# Side-chain replacements in a minibinder against a bacterial response regulator

The target is a bacterial response regulator transcription factor, possibly a single domain of it.

Target sequence: LLLPIAAKSALEAVVAGSQSRVVCVVDDDAAVRDSMRVLLESHGLRVREYASARAFLGDTLNENADCLLLDHHMPEMNGLELLEILRSRKVATAAIVITGRSDNTLRARAIRAGALACLDKPVDEDELFHSIDKAFSQAGH

Starting binder sequence: DEEEEDVEEIRRLFREIAEKGGTPSSFREIREKLKGRGKKNKEALLRFRDEVKKSKVSSSVKQYFYFALAYVLRELDQ

The predicted pose of the binder on its target:
Amino acid sequence: LLLPIAAKSALEAVVAGSQSRVVCVVDDDAAVRDSMRVLLESHGLRVREYASARAFLGDTLNENADCLLLDHHMPEMNGLELLEILRSRKVATAAIVITGRSDNTLRARAIRAGALACLDKPVDEDELFHSIDKAFSQAGH
Amino acid sequence: DEEEEDVEEIRRLFREIAEKGGTPSSFREIREKLKGRGKKNKEALLRFRDEVKKSKVSSSVKQYFYFALAYVLRELDQ
Repeated sequence: LLLPIAAKSALEAVVAGSQSRVVCVVDDDAAVRDSMRVLLESHGLRVREYASARAFLGDTLNENADCLLLDHHMPEMNGLELLEILRSRKVATAAIVITGRSDNTLRARAIRAGALACLDKPVDEDELFHSIDKAFSQAGH
Repeated sequence: DEEEEDVEEIRRLFREIAEKGGTPSSFREIREKLKGRGKKNKEALLRFRDEVKKSKVSSSVKQYFYFALAYVLRELDQ
């Protein structure tokens, strides 16, 4: 129940070079993906990029991410399909779905599939980071 | 009037990207052209961002420009 040991451990992690939070970006548009990476990195975040849902699913390290940004409109497998697969595999990482076309049906489907939020393009910086902060808070850090 | 010329250059880039689509090179070009200049153009850039939001281009082009402008505007506050 005493916090002194936990506090010392947290300090030691900081001294050992504790990593910045990791955000995975899954978007088939290279320009949007690159612009998002640069913006996220300018805020001190580490970014992993994936050009497709299948590339994301094939990476064994993606389960350590603190937040997923999933573009919905991707060829072959869309963002909701990816999210549903992740949840069926018990991957609970907070996910934010980003779409260029949303309606109440898509937003409801995203929430039912376990998304933290469904944002409409264009997502401005404040809206993006507000949602990411919520994801970090719900990750229990 | 360099301030208006800088914003007009961004408008030209926007039209080009709207016609051809964006690339990582396009994003870098916008950043380089605006680096260090955005401070004197802040209100004009914010108005341009609103123009982008209301435009009829694809959502991906809008997203790309939103992030490019966000990056430049963030640099102004530093």

All structures and binding effects described here are computed predictions rather than measurements.

## Trial 1

Two binder replacements are combined: serine 59 to leucine and arginine 74 to tyrosine. Both sit in helix 4, where Ser59 rests against target Lys121, while Arg74 hydrogen-bonds to target His43 and the Ser42 backbone and forms a salt bridge with target Glu125.

For this variant, predicted binding deteriorates. No reliable bound arrangement emerges. Losing the arginine's polar bonds is a plausible cause, but Leu59 may also contribute.

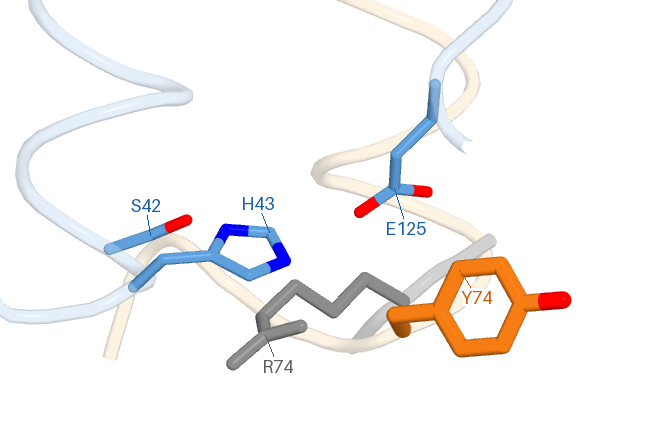
Arginine 74 to tyrosine, overlaid on the starting pose near target Ser42, His43 and Glu125, with the old side chain gray, the new one orange and target residues blue. Dashes in these pictures mark polar contacts in a single prediction; a bond that most other predictions lack is treated as absent in the text.

## Trial 2

The binder takes alanine 70 to lysine and arginine 74 to threonine. Ala70, one helical turn before Arg74, lies against target Leu39 and Glu125.

The pair seems unfavorable to modelled binding, and the complex is poorly defined. Threonine is probably too short to reach the arginine's partners, and a positive charge at position 70 apparently does not compensate.

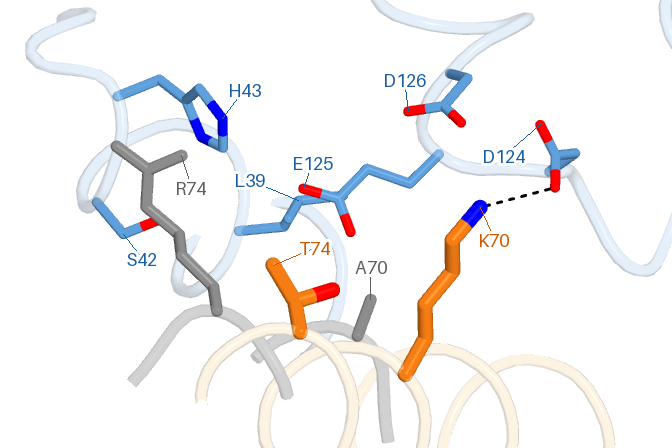
Alanine 70 to lysine and arginine 74 to threonine, with target Leu39, Ser42, His43 and Asp124 to Asp126.

## Trial 3

Alanine 70 to lysine is now tested alone, changing the binder's small methyl contact with target Leu39 and Glu125.

This leaves a weaker predicted binder, with no dependable pose. Although lysine could in principle pair with target Glu125, the site may lack room for a long side chain.

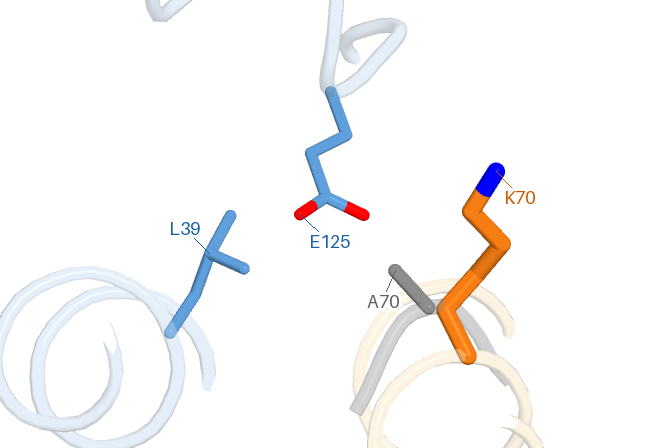
Alanine 70 to lysine, with target Leu39 and Glu125.

## Trial 4

The binder's replacements are phenylalanine 27 to alanine and phenylalanine 67 to leucine. Phe27 in helix 2 touches target Ser35 and Val38, and Phe67 in helix 4 covers target Ser35, Met36, Leu39 and Leu128.

Computed binding probably deteriorates, and the binder's placement becomes uncertain. Removing both rings may sacrifice too much nonpolar contact in this design, although their effects cannot be separated.

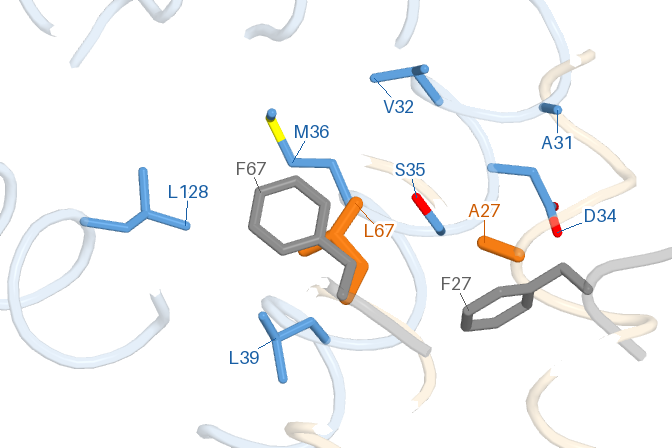
Phenylalanine 27 to alanine and phenylalanine 67 to leucine, overlaid on the starting pose near target Ser35, Met36, Leu39 and Leu128.

## Trial 5

Arginine 31 to glutamine accompanies arginine 74 to methionine. The binder's Arg31, in helix 2, has no stable target contact, whereas its Arg74 engages target Ser42, His43 and Glu125.

In the current lead, the combination appears unfavorable to predicted binding. No convincing complex results. Methionine is long and flexible but lacks arginine's charge and hydrogen-bond donors, which may account for the decline.

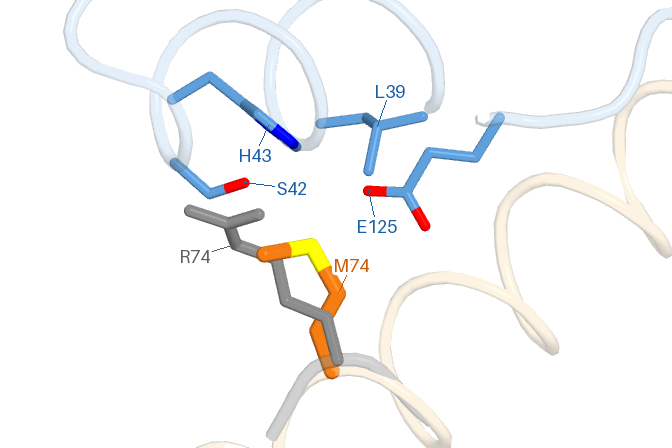
Arginine 74 to methionine, overlaid on the starting pose near target Leu39, Ser42, His43 and Glu125.

## Trial 6

This trial pairs proline 24 to leucine with phenylalanine 67 to tyrosine. Pro24, in a binder loop, touches target Asp34, and the binder's Phe67 faces the largely nonpolar patch around target Met36.

The result is a weaker predicted binder without a well-defined pose. Burying a tyrosine hydroxyl could be costly, as could loosening the loop by removing proline.

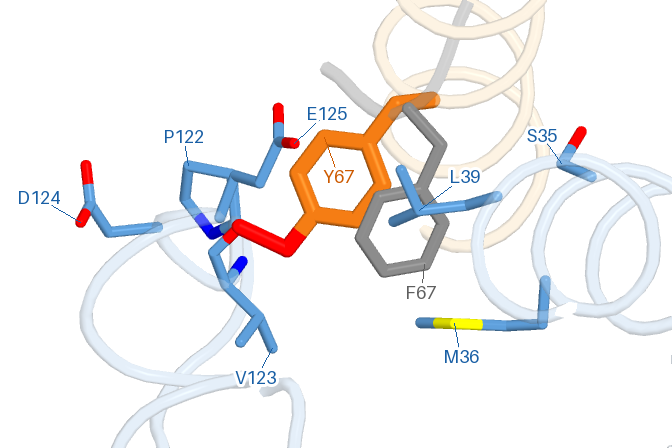
Phenylalanine 67 to tyrosine, with target Ser35, Met36, Leu39 and Pro122 to Glu125.

## Trial 7

Proline 24 to lysine is combined with arginine 74 to asparagine. The binder's proline sits beside target Asp34, and its arginine bonds to target Ser42, His43 and Glu125.

Modelled binding probably worsens, and no trustworthy pose is found. Asparagine can donate hydrogen bonds but may lack the necessary reach. Any attraction between the new lysine and target Asp34 appears insufficient.

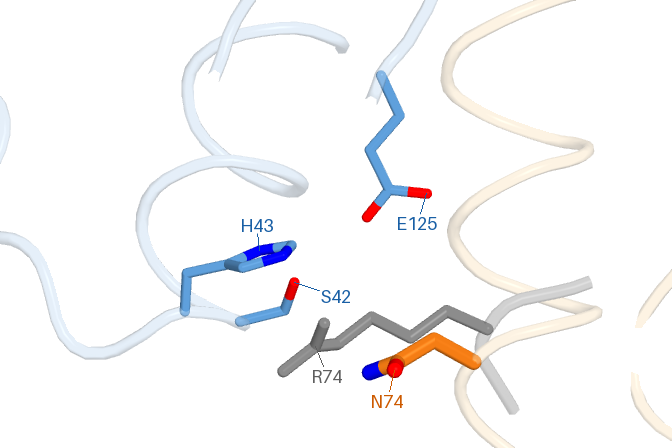
Arginine 74 to asparagine, overlaid on the starting pose near target Ser42, His43 and Glu125.

## Trial 8

Arginine 31 to glutamine is tested alone, at a binder position with no persistent target contact.

It seems inconsequential for predicted binding, so the starting design remains the current lead. Gln31 only grazes target Val38. This tolerance suggests that the loss in trial 5 comes mainly from replacing the binder's Arg74.

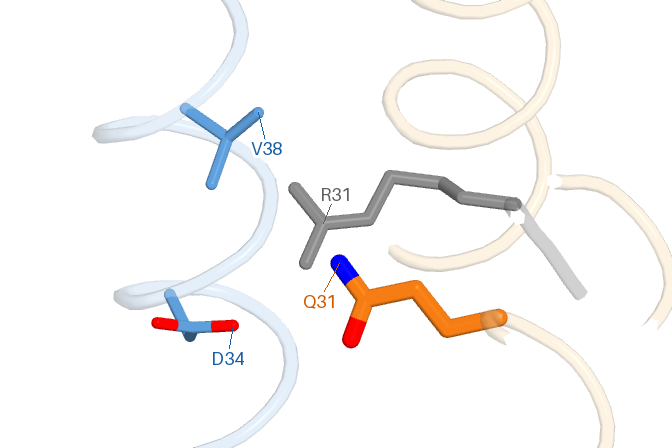
Arginine 31 to glutamine, with target Asp34 and Val38.

## Trial 9

The binder receives arginine 31 to methionine and phenylalanine 67 to methionine. Of the original residues, only Phe67 holds steady contacts, with target Ser35, Met36, Leu39 and Leu128.

These replacements leave a weaker computed binder whose position is unresolved. A flexible methionine may fill the patch less well than the ring does, though Met31 cannot be excluded as a cause.

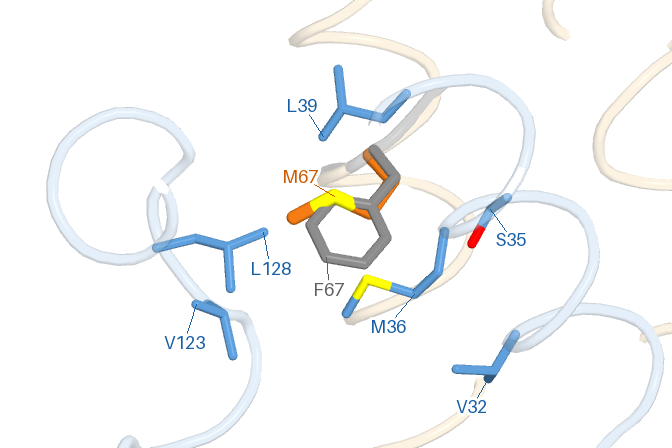
Phenylalanine 67 to methionine, with target Val32, Ser35, Met36, Leu39, Val123 and Leu128.

## Trial 10

Arginine 31 to phenylalanine joins arginine 74 to leucine. The first binder arginine has no lasting partner, and the second contacts target Ser42, His43 and Glu125.

Binding to the target is expected to deteriorate. The model again offers no reliable pose, consistent with a need for arginine's polar tip at position 74, although Phe31 is not tested separately.

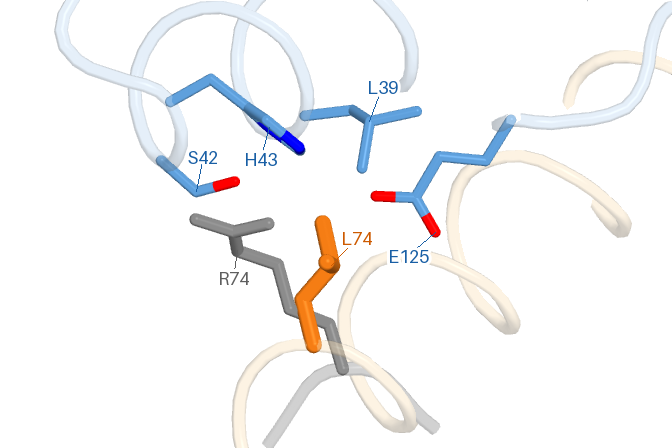
Arginine 74 to leucine, overlaid on the starting pose near target Leu39, Ser42, His43 and Glu125.

## Trial 11

The single replacement is serine 60 to asparagine. Ser60, in binder helix 4, only brushes target Asp29, Val32 and Lys121.

It appears strongly favorable to predicted binding, and the variant becomes the current lead. Asn60 hydrogen-bonds to target Asp29 and Lys121 and rests against target Asp29 and Val32, while the binder's Arg74 gains packing against target Ser42. The amide reaches farther than a serine hydroxyl and can both donate and accept hydrogen bonds, which likely suits these oppositely charged loop residues.

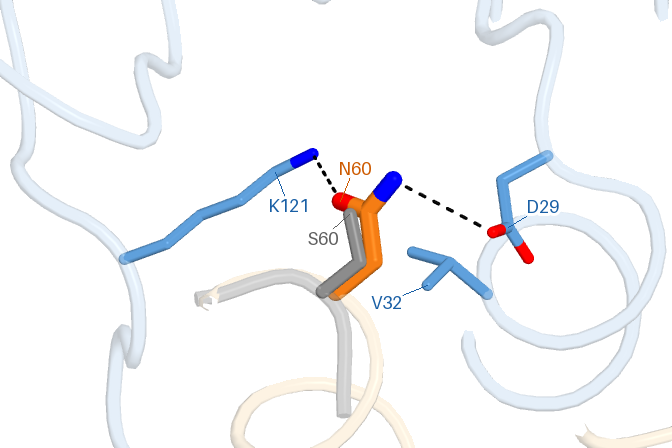
Serine 60 to asparagine, with target Asp29, Val32 and Lys121.

## Trial 12

Phenylalanine 67 to leucine is placed alone in the Asn60 lead. The binder's ring still contacts target Ser35, Met36, Leu39 and Leu128.

This leaves a much weaker predicted binder, with no credible pose. Leucine preserves nonpolar character, so its smaller size and different shape are the likely difficulty in this setting.

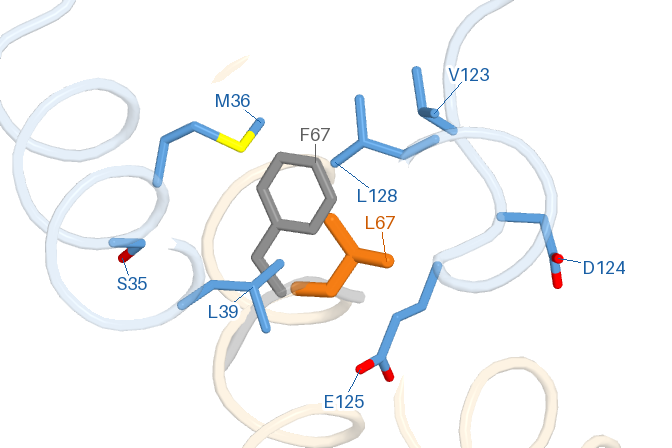
Phenylalanine 67 to leucine, with target Ser35, Met36, Leu39, Val123 to Glu125 and Leu128.

## Trial 13

Arginine 74 to leucine is tested alone. In the current lead, Arg74 packs against and hydrogen-bonds to target Ser42 and His43, without the earlier salt bridge.

Predicted binding deteriorates sharply, and the bound arrangement becomes uncertain. This isolates the importance of the binder's Arg74 and suggests that its reach and hydrogen bonds matter even without pairing to target Glu125.

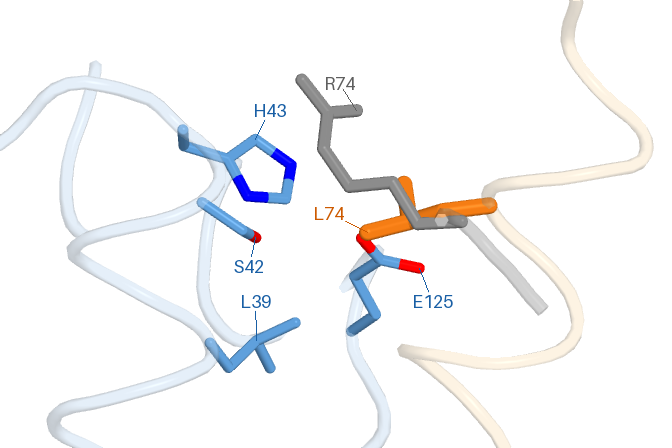
Arginine 74 to leucine, overlaid on the lead's pose near target Leu39, Ser42, His43 and Glu125.

## Trial 14

Serine 59 to alanine is paired with tyrosine 64 to leucine, both in binder helix 4. Ser59 lies against target Gly100 and Lys121, and Tyr64 against target Ala31 and Ser35.

The pair seems favorable to computed binding and is carried forward. Ala59 retains the serine's contacts, Leu64 keeps only target Ala31, and the binder's Ala70 loses target Leu39. The contacts do not explain the gain. Both new residues favor helices, which may help, but neither can be credited individually.

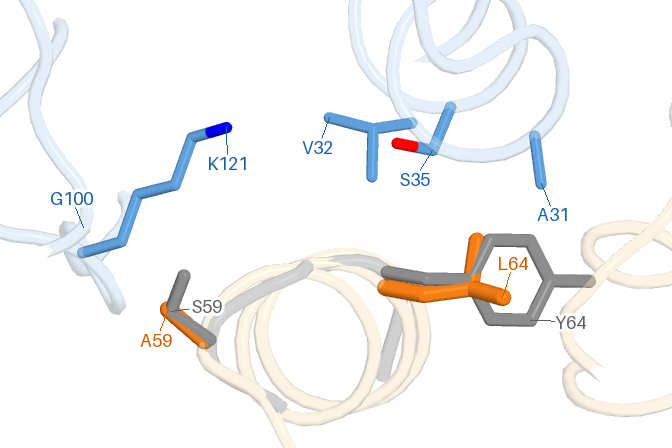
Serine 59 to alanine and tyrosine 64 to leucine, with target Ala31, Val32, Ser35, Gly100 and Lys121.

## Trial 15

Phenylalanine 67 to leucine is tried in the lead carrying Ala59 and Leu64. The binder's Phe67 again spans target Ser35, Met36, Leu39 and Leu128.

The replacement leaves a weaker predicted binder. This time a pose is defined, with Leu67 touching target Ser35 and Met36 but missing both target leucines. Reduced nonpolar coverage probably explains the loss.

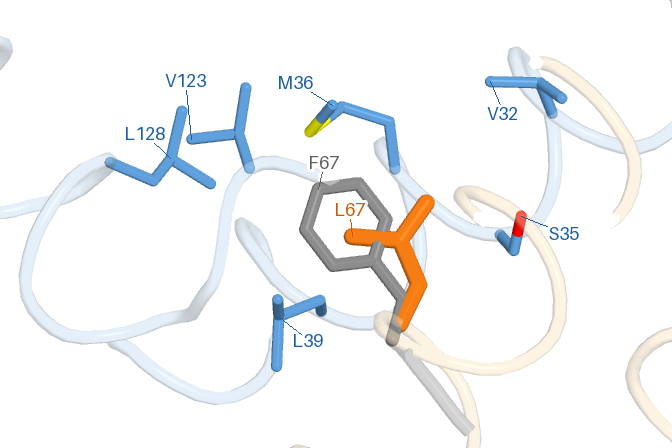
Phenylalanine 67 to leucine, with target Val32, Ser35, Met36, Leu39, Val123 and Leu128.

## Trial 16

Phenylalanine 27 to alanine is made alone in binder helix 2, where the ring contacts target Ser35 and Val38.

Modelled binding probably improves, and the variant becomes the current lead. Ala27 makes only glancing contact with target Ala31 and Asp34. However, the binder's Arg31 now forms a salt bridge with target Asp34 and packs against target Val38, and its Ala70 regains target Leu39. Removing the ring may clear room for the arginine to reach the target.

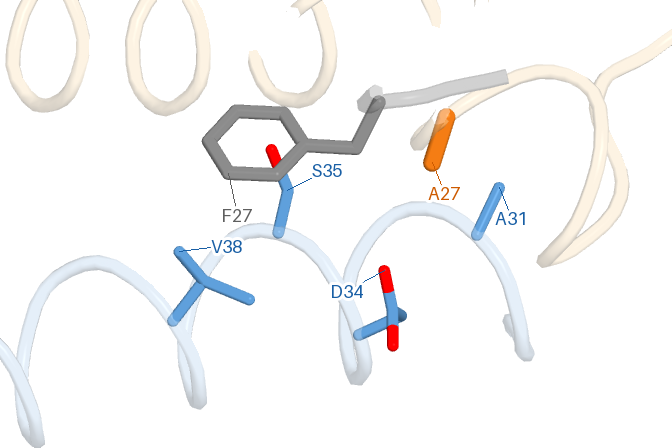
Phenylalanine 27 to alanine, with target Ala31, Asp34, Ser35 and Val38.

## Trial 17

The next replacement is alanine 70 to leucine, where binder helix 4 meets target Leu39 and Glu125.

In the current lead, it seems strongly unfavorable to predicted binding. Leu70 touches the same partners, but the binder's Gln63 loses its packing against target Val123. The extra bulk may displace the helix. Together with the lysine result, this suggests a limit on size rather than charge alone.

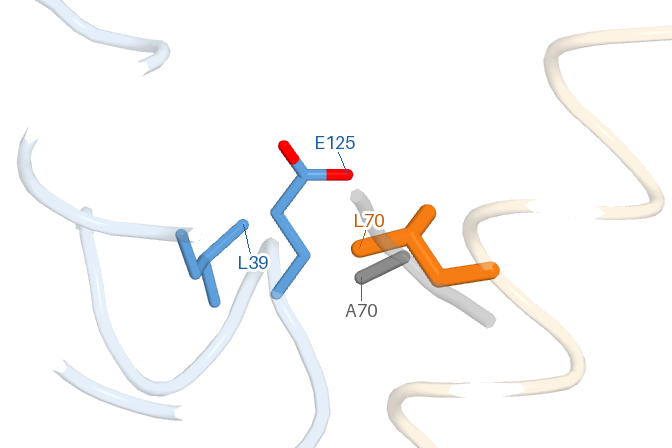
Alanine 70 to leucine, with target Leu39 and Glu125.

## Trial 18

Phenylalanine 67 to leucine is combined with alanine 68 to asparagine. The binder's Phe67 covers target Ser35, Met36, Leu39 and Leu128, while neighboring Ala68 scarcely reaches target Ser35.

Together they leave a stronger predicted binder, which becomes the current lead. Leu67 keeps only target Ser35 and Met36, and Asn68 hydrogen-bonds to target Ser35. The binder's Leu64 gains target Val32, which its Asn60 and Gln63 lose, and Asn60 stops packing against target Asp29 while retaining the hydrogen bond.

Because Leu67 alone lowers predicted binding in earlier leads, the new hydrogen bond may offset the lost packing. However, Asn68 is never tested alone, and this lead also carries Ala27.

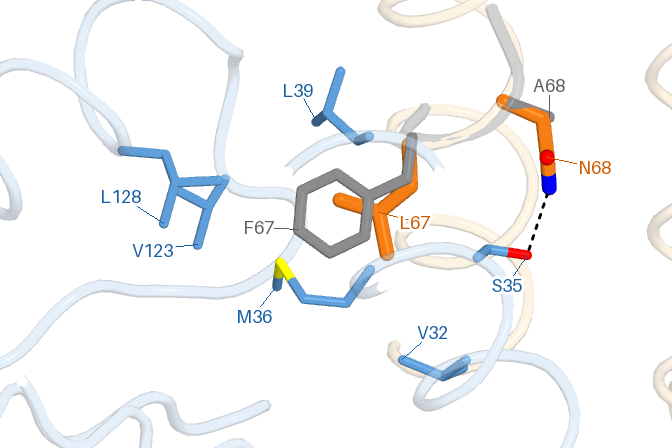
Phenylalanine 67 to leucine and alanine 68 to asparagine, with target Val32, Ser35, Met36, Leu39, Val123 and Leu128.

## Trial 19

Glutamate 19 to lysine accompanies glutamate 75 to isoleucine. These residues, in binder helices 1 and 4 respectively, have no steady target contact.

Predicted binding probably persists about unchanged, and the pair is not carried forward. The binder's Arg74 gains a hydrogen bond to target Ser42, but neither new residue engages the target, which likely explains the neutral result.

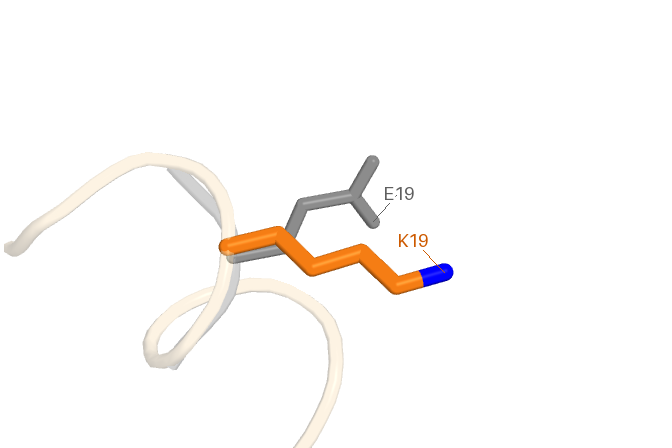
Glutamate 19 to lysine, with no target residue close enough to be drawn.

## The resulting design

The best design is the trial 18 variant, which carries Ala27, Ala59, Asn60, Leu64, Leu67 and Asn68. Its predicted binding is far better than that of the starting design, and its interface is modelled with confidence.

Final binder sequence: DEEEEDVEEIRRLFREIAEKGGTPSSAREIREKLKGRGKKNKEALLRFRDEVKKSKVSANVKQLFYLNLAYVLRELDQ

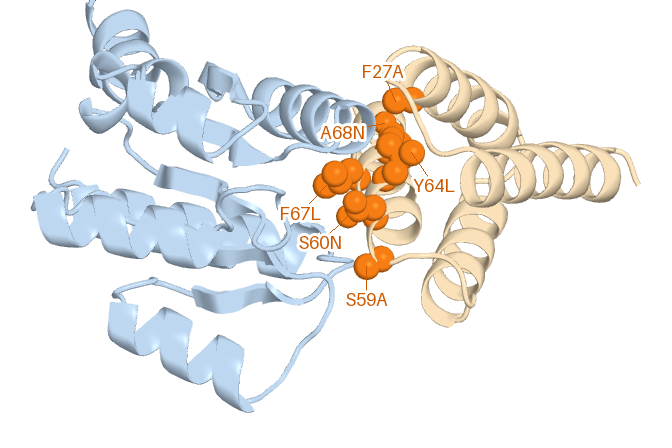
The whole final complex, with the target pale blue, the binder pale orange and side chains that differ from the start as orange spheres.

## What the predictions favor

The predictions favor an interface carried by binder helix 4, with a polar anchor toward each end. Asparagine at position 60 links target Asp29 and Lys121, and arginine at position 74 bonds to target Ser42 and His43.

Between these anchors, the binder's Leu64, Leu67 and Tyr71 cover the target helix from Ala31 to Ser42. Position 67 favors a nonpolar residue: phenylalanine in earlier leads, with leucine succeeding only alongside Ala27 and the Asn68 that bonds to target Ser35. Position 70 favors the small alanine. Along the target loops, the binder's Ala59 touches target Gly100 and Lys121, its Gln63 bonds to the target Val123 backbone, and its Lys62 and Tyr66 rest on target Pro122. Binder positions 62, 63, 66 and 71 are never varied, so their preferences remain untested.

In binder helix 2, a small residue at position 27 appears to let Arg31 pair with target Asp34, which the binder's Pro24 also touches. The predictions argue against bulk at position 70, replacing Arg74 with an uncharged residue, and shrinking position 67 without compensating contacts.